# An antibody Fv on the helical face of tubulin-specific chaperone A

The surface this antibody covers on tubulin-specific chaperone A from Metschnikowia is helical, with basic and acidic side chains interspersed among hydrophobic ones. Structures and outcomes alike are computed, so every statement about binding is a prediction rather than a measurement.

Target: MPPSQLQIQTRALERLKKEKALYFKELEAELKILGEMESCMADAYDIKKQHEITSESKRMIDELNKRIAEYRTKLADFVAKYNGEENLDVAKALLTEF

Starting design: VH: QVQLQESGPGLVKPSETLSLTCTVSGGSISTGIYDWGWIRQPPGKGLEWIGSILDEELTRYNPSLKSRVTISVDTSKNQFSLKMNSMTAADTAVYYCAREDFDDDDDDDLKFILAIDYWGQGTLVTVSS VL: QSALTQPPSVSGAPGQRVAISCTGSSAKFGRFYGVHWYQQLPRTAPKLLIYGDSKRPSGVPDRFSGSQSGTSASLVITGLQPEDEADYFCQSAFGIRRALVFGTGTKVTVL

Here is the predicted structure of the unmutated complex.
């Protein structure tokens, strides 16, 4: 069975939430590695590469925040206009969380 | 059932740009649930991930190829595309488009599933002078 | 991360059991991302065979099984059949960019 429009929009926002959580977790790990490199005086090129990795992760989190805001708006509008029979509890919980 | 079909030239000259398109049927590319990817396989060799796109602002690329690869979507045609610059003989391969599913693992809350659940049939691209 | 290591080939007679290993060079292999397996019959596209370490998609016979432990994953084929003669690839993901990494591939030969 193909997914309903409610399922599609709910899952898309859930997906973005999972991605953001993953990027935060990975950024935390990347920052720890950078701190260890600096305290043990690792090669300057390696430290520069680690800074680039960390900066990219921060940019990805910024892009995800923009997409989450957009998808949250789409889901909120869809839920407000919804007149079908599907359960809205998951979608509403997601909207409250953001 | 989702189907993926590659289209594009089978022969590319060295230093030129490869341009491939994947047409998706049996599902919409714009759901925001799946990444849409490109994978290649040199003759008789293994598989190499090139990159994937969720949407125009969320792309991921193999770091070894990132400098010369662009992946894009055209939601009005239900298609996504690959452009790869500066082709060489080493880029001769079968190119597959693919759908990636990224989700939690229901049986292990510490893991994610990131797998390819649908592949195109593949198209051979030969880079020859 | 380099390609995941698999043996180049394994073989068995019909009805026998074969196992294919998949190992990553990183200590993080199998920690945040599951391992998946693909079957590639001659001159065809790969097809998802096992996902999430051990799960079978609908239509895949239960003689195919997968597991993951430590820095290694395994695909096992029991009751080997002639149609199982194919290339098999493992795949996982690494890093914040979720870079997909495939194994080097294993040719299964049915004797």
């Amino acid at each position: 069975m193909p997914p309903s429009q409610l399922q599609i929009q709910t899952r898309a926002l859930e997906r973005l939430k999972k991605e953001k959580a993953l990027y935060f977790k990975e950024l935390e790990a990347e920052l720890k590695i950078l701190g260890e490199m600096e305290s043990c005086m690792a090669d300057a090129y390696d430290i520069k590469k680690q800074h680039e990795i960390t900066s990219e992760s921060k940019r990805m989190i910024d892009e995800l925040n923009k997409r989450i805001a957009e998808y949250r708006t789409k889901l909120a509008d869809f839920v407000a206009k919804y007149n079908g029979e599907e359960n809205l509890d998951v979608a509403k919980a997601l909207l409250t969380e953001f | 059932q989702v189907q993926l079909q590659e289209s594009g030239p089978g022969l590319v000259k060295p230093s030129e740009t490869l341009s491939l398109t994947c047409t998706v049927s049996g599902g919409s590319i714009s759901t925001g649930i799946y990444d849409w990817g490109w994978i290649r396989q040199p003759p008789g060799k293994g598989l190499e991930w090139i990159g994937s796109i969720l949407d125009e602002e969320l792309t991921r690329y193999n770091p070894s190829l990132k400098s010369r690869v662009t992946i894009s979507v055209d939601t009005s045609k239900n298609q996504f595309s690959l452009k790869m610059n500066s082709m060489t003989a080493a880029d001769t391969a079968v190119y597959y488009c693919a759908r990636e599913d990224f989700d939690d693992d229901d049986d292990d809350d510490l893991k994610f599933i990131l797998a390819i659940d649908y592949w195109g049939q593949g198209t051979l691209v030969t880079v020859s002078s | 991360q380099s390609a995941l290591t698999q043996p180049p080939s394994v073989s068995g007679a019909p009805g026998q059991r074969v196992a294919i290993s998949c190992t990553g060079s990183s200590a993080k292999f199998g920690r945040f991302y599951g391992v998946h397996w693909y079957q590639q019959l001659p001159r065809t596209a790969p097809k998802l065979l096992i996902y999430g370490d051990s799960k079978r998609p609908s239509g895949v016979p239960d003689r195919f099984s997968g597991s993951q432990s430590g820095t290694s994953a395994s695909l096992v084929i029991t009751g080997l059949q002639p149609e199982d003669e194919a290339d098999y690839f493992c795949q996982s993901a690494f890093g914040i960019r979720r870079a997909l990494v495939f194994g080097t591939g294993t040719k299964v030969t049915v004797l």

Binder residues are marked HC (heavy chain) or LC (light chain), and unmarked residues belong to the target. Numbering is sequential along each chain, not by an antibody scheme. Each round modifies the working design, the best so far, and is compared with it.

## 1. LC R98N

Given LC R98N, the model expects essentially unaltered binding. In CDR-L3, the arginine forms a salt bridge with Glu19 and touches Leu22, but lies near the like-charged Arg15. Asparagine hydrogen-bonds to Glu19 in a shifted pose. Relief of repulsion may offset the lost bridge. The starting design stays.

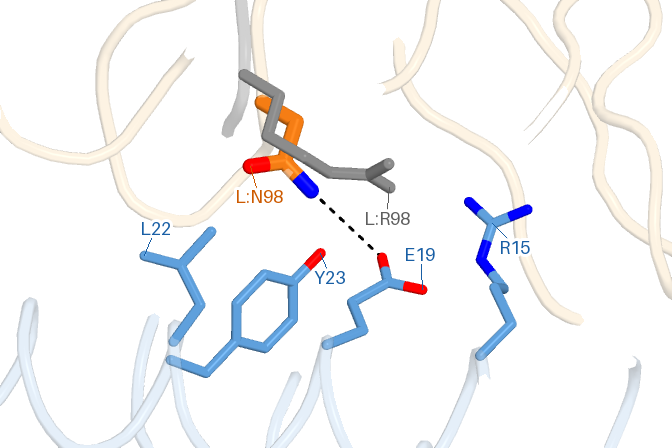
LC R98N near Arg15, Glu19 and Leu22, with the old side chain gray, the new one orange and target residues blue. In every panel, a dashed line is a polar contact in that particular model; the text follows the consensus of the predictions, so the two can differ.

## 2. HC F102L and LC R97Y/R98S

Swap in HC F102L with LC R97Y/R98S and the Fv is predicted to bind more weakly. Beforehand, HC Phe102 of CDR-H3 rests against Arg15, Glu19 and Leu22, while LC Arg97 and LC Arg98 pair with Glu56 and Glu19. The variant cannot be placed reliably, and no single substitution can be blamed. All are dropped.

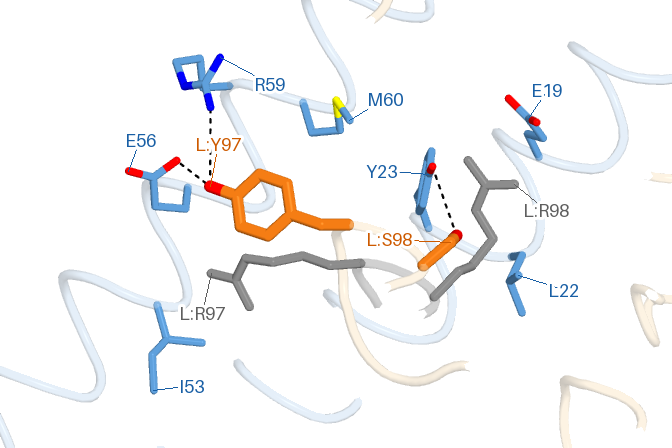
LC R97Y/R98S, shown with Glu19, Leu22 and Glu56.

## 3. HC L54S

If HC L54S is engineered in, the target is expected to find a looser partner. This CDR-H2 leucine lies against Arg15, and with serine the model finds no trustworthy arrangement. A small polar group probably cannot replace nonpolar contact with the arginine's long side chain. Leucine stays.

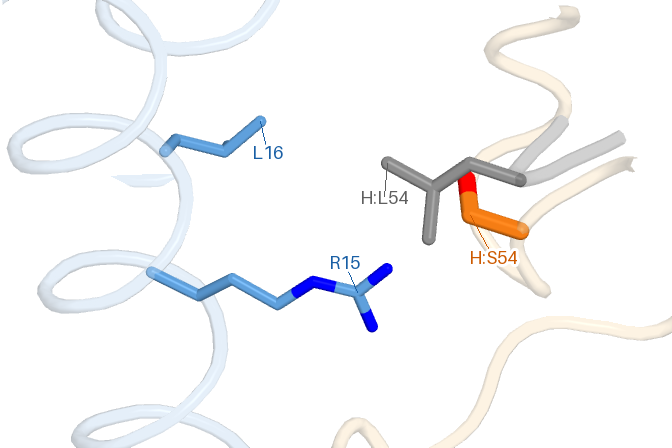
HC L54S beside Arg15 and Leu16.

## 4. LC A93G/G95T/L100V

In the LC A93G/G95T/L100V variant, predicted binding is stronger than in the working design. Of these CDR-L3 positions, only 95 reaches the target, grazing Glu26 both before and after. The pose shifts: HC Lys111 gains a backbone hydrogen bond with Lys18, while HC Asp103 loses its salt bridge there. These mixed changes do not explain the gain, though the loop may be reshaped. All three are carried forward.

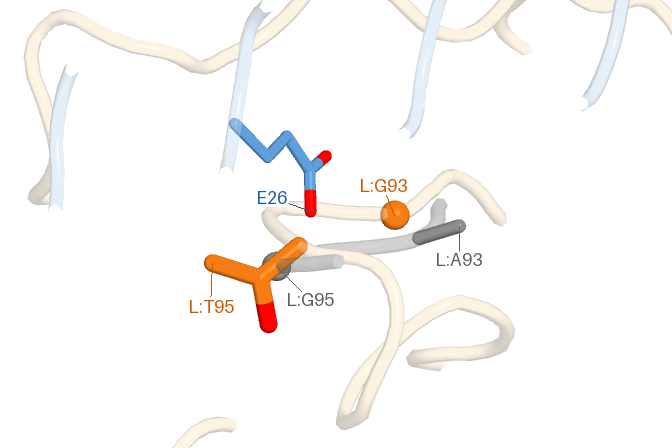
LC A93G/G95T, shown with Glu26.

## 5. HC D35E

Given HC D35E, the model expects diminished binding. The CDR-H1 aspartate forms a salt bridge with Arg15. Glutamate keeps it and adds contact, but its longer side chain brings negative charge near Glu19, which plausibly outweighs the benefit. Aspartate stays.

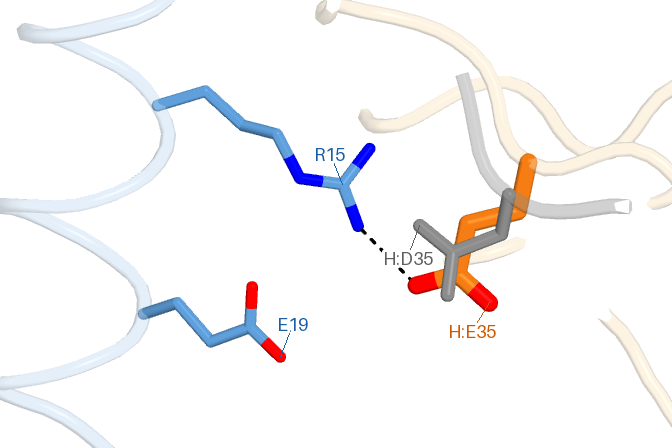
HC D35E with Arg15 and Glu19.

## 6. HC T31S/G32R and LC Y33E

Swap in HC T31S/G32R with LC Y33E and the Fv is predicted to bind much like the working design. In CDR-H1, position 31 still brushes Ile8, and the new arginine leans on Tyr71 but approaches the positive Arg67 and Lys74. In CDR-L1, glutamate gives up the tyrosine's contact with Leu22. Gains and losses may cancel, and the set is not kept.

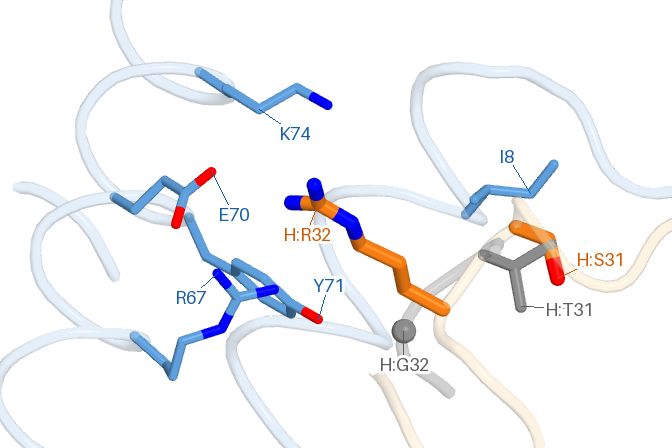
HC T31S/G32R near Ile8, Arg67, Tyr71 and Lys74.

## 7. HC L110I

If HC L110I is engineered in, the target is expected to find a virtually unchanged partner. The CDR-H3 leucine touches Lys25, whereas its isomer makes no lasting contact, suggesting that this interaction contributes little. Leucine stays.

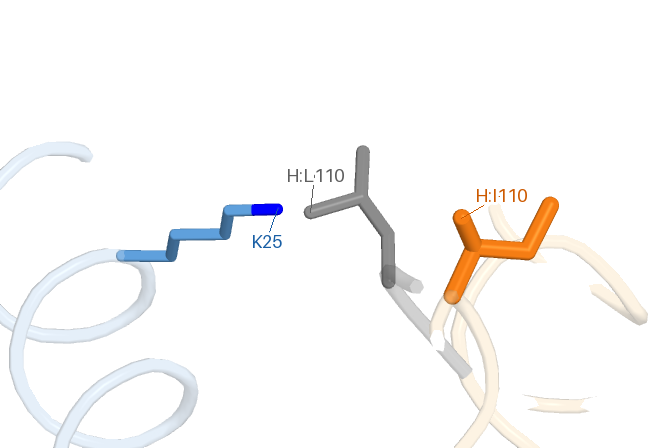
HC L110I, shown with Lys25.

## 8. LC I96H

In the LC I96H variant, predicted binding is about as strong as in the working design. The CDR-L3 isoleucine contacts Tyr23, Glu26 and Met60, with a backbone hydrogen bond to Glu26. Histidine holds none of these, so they appear dispensable. It is not adopted.

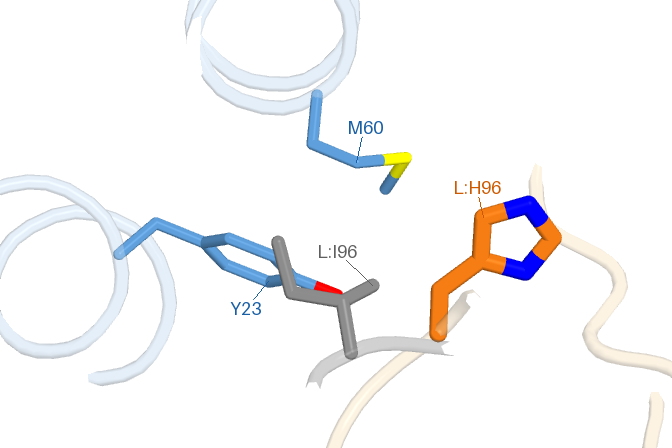
LC I96H near Tyr23 and Met60, with the old binder laid onto the new pose.

## 9. HC A115S

Given HC A115S, the model expects improved binding. Neither residue at this CDR-H3 position engages the target, but the pose shifts. HC Phe102 gains contact with Glu19 and Leu22, and HC Ile33 regains a backbone hydrogen bond to Arg15. Like-charge encounters of HC Arg60 with Arg15 and HC Asp104 with Glu14 disappear. The benefit seems indirect, perhaps through loop conformation. Serine joins the working design.

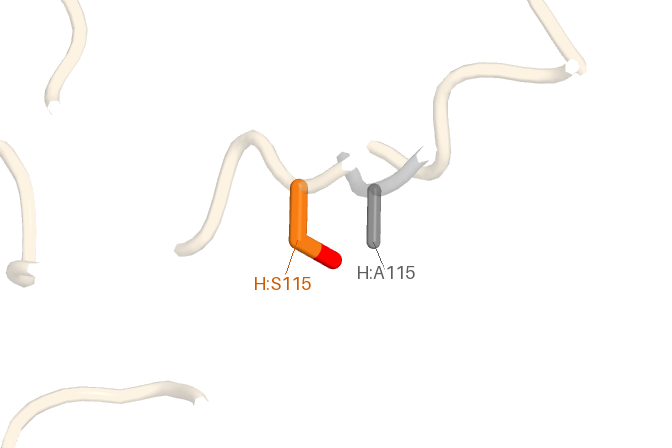
HC A115S, with no target residue close enough to draw.

## 10. HC E56A

Swap in HC E56A and the Fv is predicted to bind far more weakly. Neither side chain makes steady contact from this CDR-H2 position. Yet the pose moves, neighboring HC Asp55 loses its salt bridge with Arg67, and CDR-H1 loses contacts with Ile8 and Arg15. The glutamate may support the loop or its attraction to this basic region, and it stays.

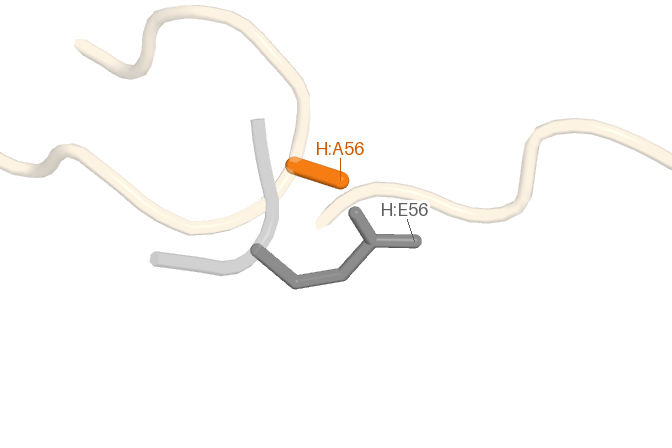
HC E56A, with the old binder laid onto the new pose and no target residue near enough to draw.

## 11. LC I96P

If LC I96P is engineered in, the target is expected to find much the same partner. Proline exchanges the isoleucine's contacts with Tyr23, Glu26, Ser57 and Met60 for one with Glu56, and LC Thr95 gains a hydrogen bond to Glu26. As with histidine, the position appears tolerant. Isoleucine stays.

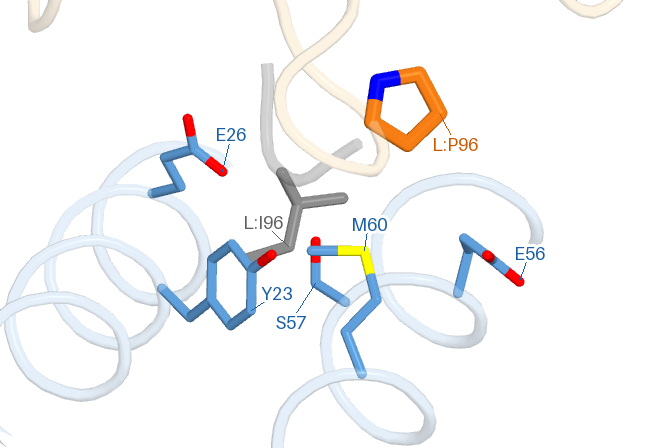
LC I96P among Tyr23, Glu26, Glu56, Ser57 and Met60.

## 12. HC L58Y

In the HC L58Y variant, predicted binding is much weaker than in the working design. The CDR-H2 leucine sits against Glu63 and Arg67, while tyrosine retains only Arg67. HC Leu54 also loses Arg15, and HC Thr31 loses Ile8. The larger ring probably disturbs the seating of both loops. Leucine stays.

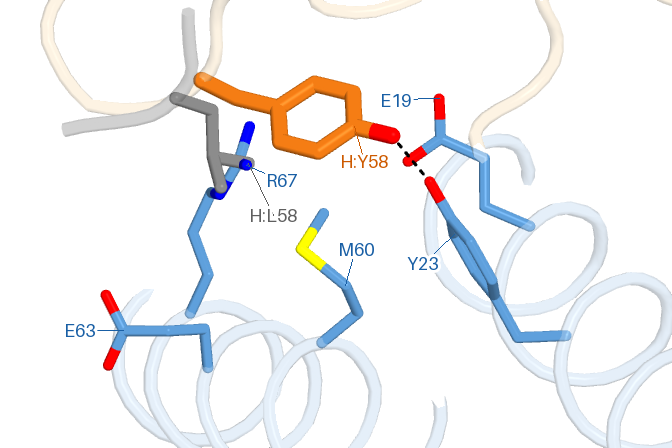
HC L58Y near Glu63 and Arg67.

## 13. HC D55E

Given HC D55E, the model expects greatly diminished binding. The CDR-H2 aspartate forms a salt bridge with Arg67 and a hydrogen bond with Tyr71. Glutamate makes neither, meeting Ile8 instead in a shifted pose. Since the charge is unchanged, side-chain length is the likely cause. Aspartate stays.

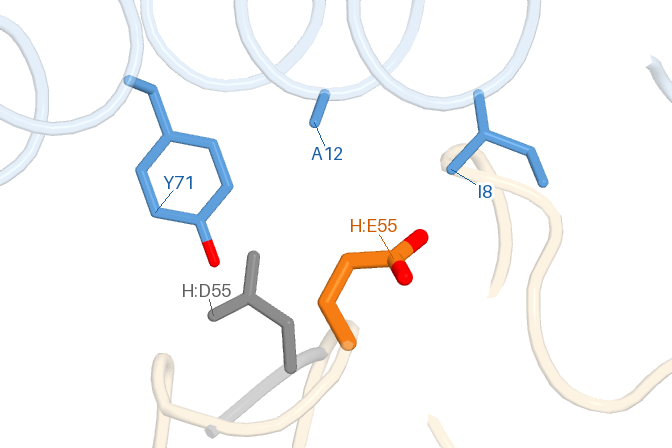
HC D55E with Ile8, Ala12 and Tyr71, the old binder laid onto the new pose.

## 14. LC A99P

Swap in LC A99P and the Fv is predicted to bind more strongly. Neither residue contacts the target directly. Elsewhere in CDR-L3, LC Phe94 gains Glu19 and Leu22, and LC Thr95 gains Leu22, while LC Ile96 releases Glu26 and Ser57. Proline restricts the backbone and may hold the loop in a shape that better covers Leu22. It is carried forward.

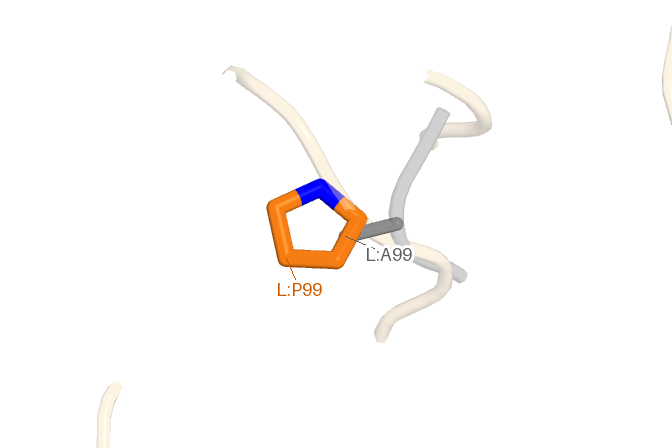
LC A99P, with no target residue close enough to draw.

## 15. HC L114G

If HC L114G is engineered in, the target is expected to find a much looser partner. This CDR-H3 position has no stable target contact in either form. However, the pose shifts, and HC Thr31 and HC Ile33 lose contacts with Ile8, Ala12 and Arg15. Glycine may remove internal support and make the loop too flexible. Leucine stays.

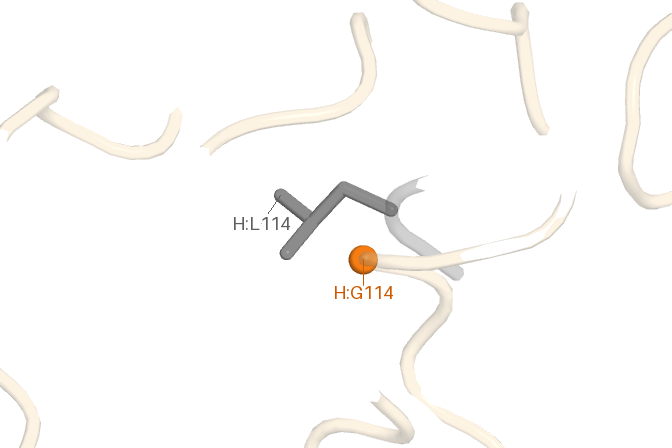
HC L114G, with no target residue near enough to show.

## 16. HC G32W

In the HC G32W variant, predicted binding is far weaker than in the working design. The CDR-H1 glycine only skims Ala12, Arg15 and Tyr71. Tryptophan presses on these and on Arg11 and Leu16, but the pose shifts, separating HC Thr31 from Ile8 and breaking HC Tyr34's hydrogen bond to Arg11. Arginine was tolerated here alongside other substitutions, so the rigid hydrophobic ring may matter more than size alone. Glycine stays.

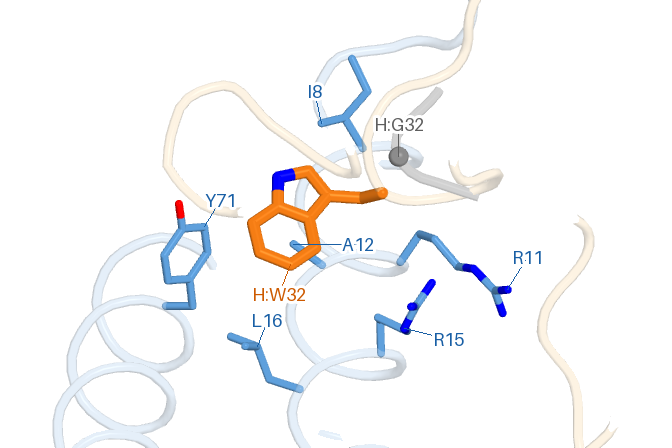
HC G32W among Arg11, Ala12, Arg15, Leu16 and Tyr71, with the old binder laid onto the new pose.

## 17. HC G32L/L110W and LC I96T

Given HC G32L/L110W with LC I96T, the model expects sharply diminished binding. HC Leu32 contacts Ala12, Leu16 and Tyr71, and HC Trp110 extends a faint touch on Lys25 to Ala21 as well. LC Thr96 leaves Glu56 and Met60 and hydrogen-bonds to Glu26. The pose shifts, and CDR-H1 loses contacts with Ile8, Arg11 and Arg15. The resemblance to round 16 points toward HC position 32, but its effect is not isolated. None is kept.

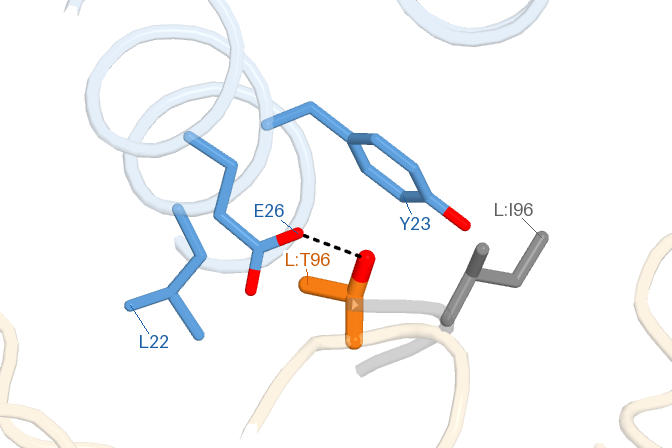
LC I96T near Leu22, Tyr23 and Glu26, with the old binder laid onto the new pose.

## The resulting design

The best design combines HC A115S with LC A93G/G95T/A99P/L100V. Its interface is modelled with confidence, and its predicted binding is far better than that of the starting design.

Final design: VH: QVQLQESGPGLVKPSETLSLTCTVSGGSISTGIYDWGWIRQPPGKGLEWIGSILDEELTRYNPSLKSRVTISVDTSKNQFSLKMNSMTAADTAVYYCAREDFDDDDDDDLKFILSIDYWGQGTLVTVSS VL: QSALTQPPSVSGAPGQRVAISCTGSSAKFGRFYGVHWYQQLPRTAPKLLIYGDSKRPSGVPDRFSGSQSGTSASLVITGLQPEDEADYFCQSGFTIRRPVVFGTGTKVTVL

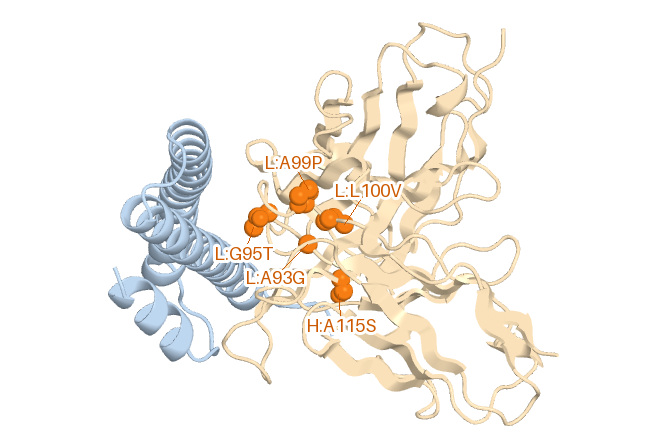
The whole final complex, with the target pale blue, the binder pale orange and side chains that differ from the start as orange spheres.

## What this target wants

The predictions favor short acidic side chains facing the target's arginines: HC Asp35 at Arg15, and HC Asp55 at Arg67 and Tyr71. Leucines at HC 54 and 58 lie against the same arginines, while HC Thr31, HC Ile33 and HC Tyr34 hold the stretch from Ile8 to Arg15.

Further along, the favored model pairs Lys18 with HC Asp103 and HC Asp104. Aromatic rings surround Leu22, supplied by HC Phe102, HC Phe112, LC Phe32, LC Tyr33 and LC Phe94, and both LC Tyr33 and LC Thr95 hydrogen-bond to Glu26. Most of these contacts are not tested individually.

Residues with little direct contact also matter. The predictions favor HC Ser115 and LC Pro99, along with retaining HC Glu56 and HC Leu114, probably for loop support. They disfavor lengthening HC Asp35 or HC Asp55, serine at HC 54, tyrosine at HC 58 and bulky hydrophobic groups at HC 32. Added contact is not expected to help when it unseats CDR-H1.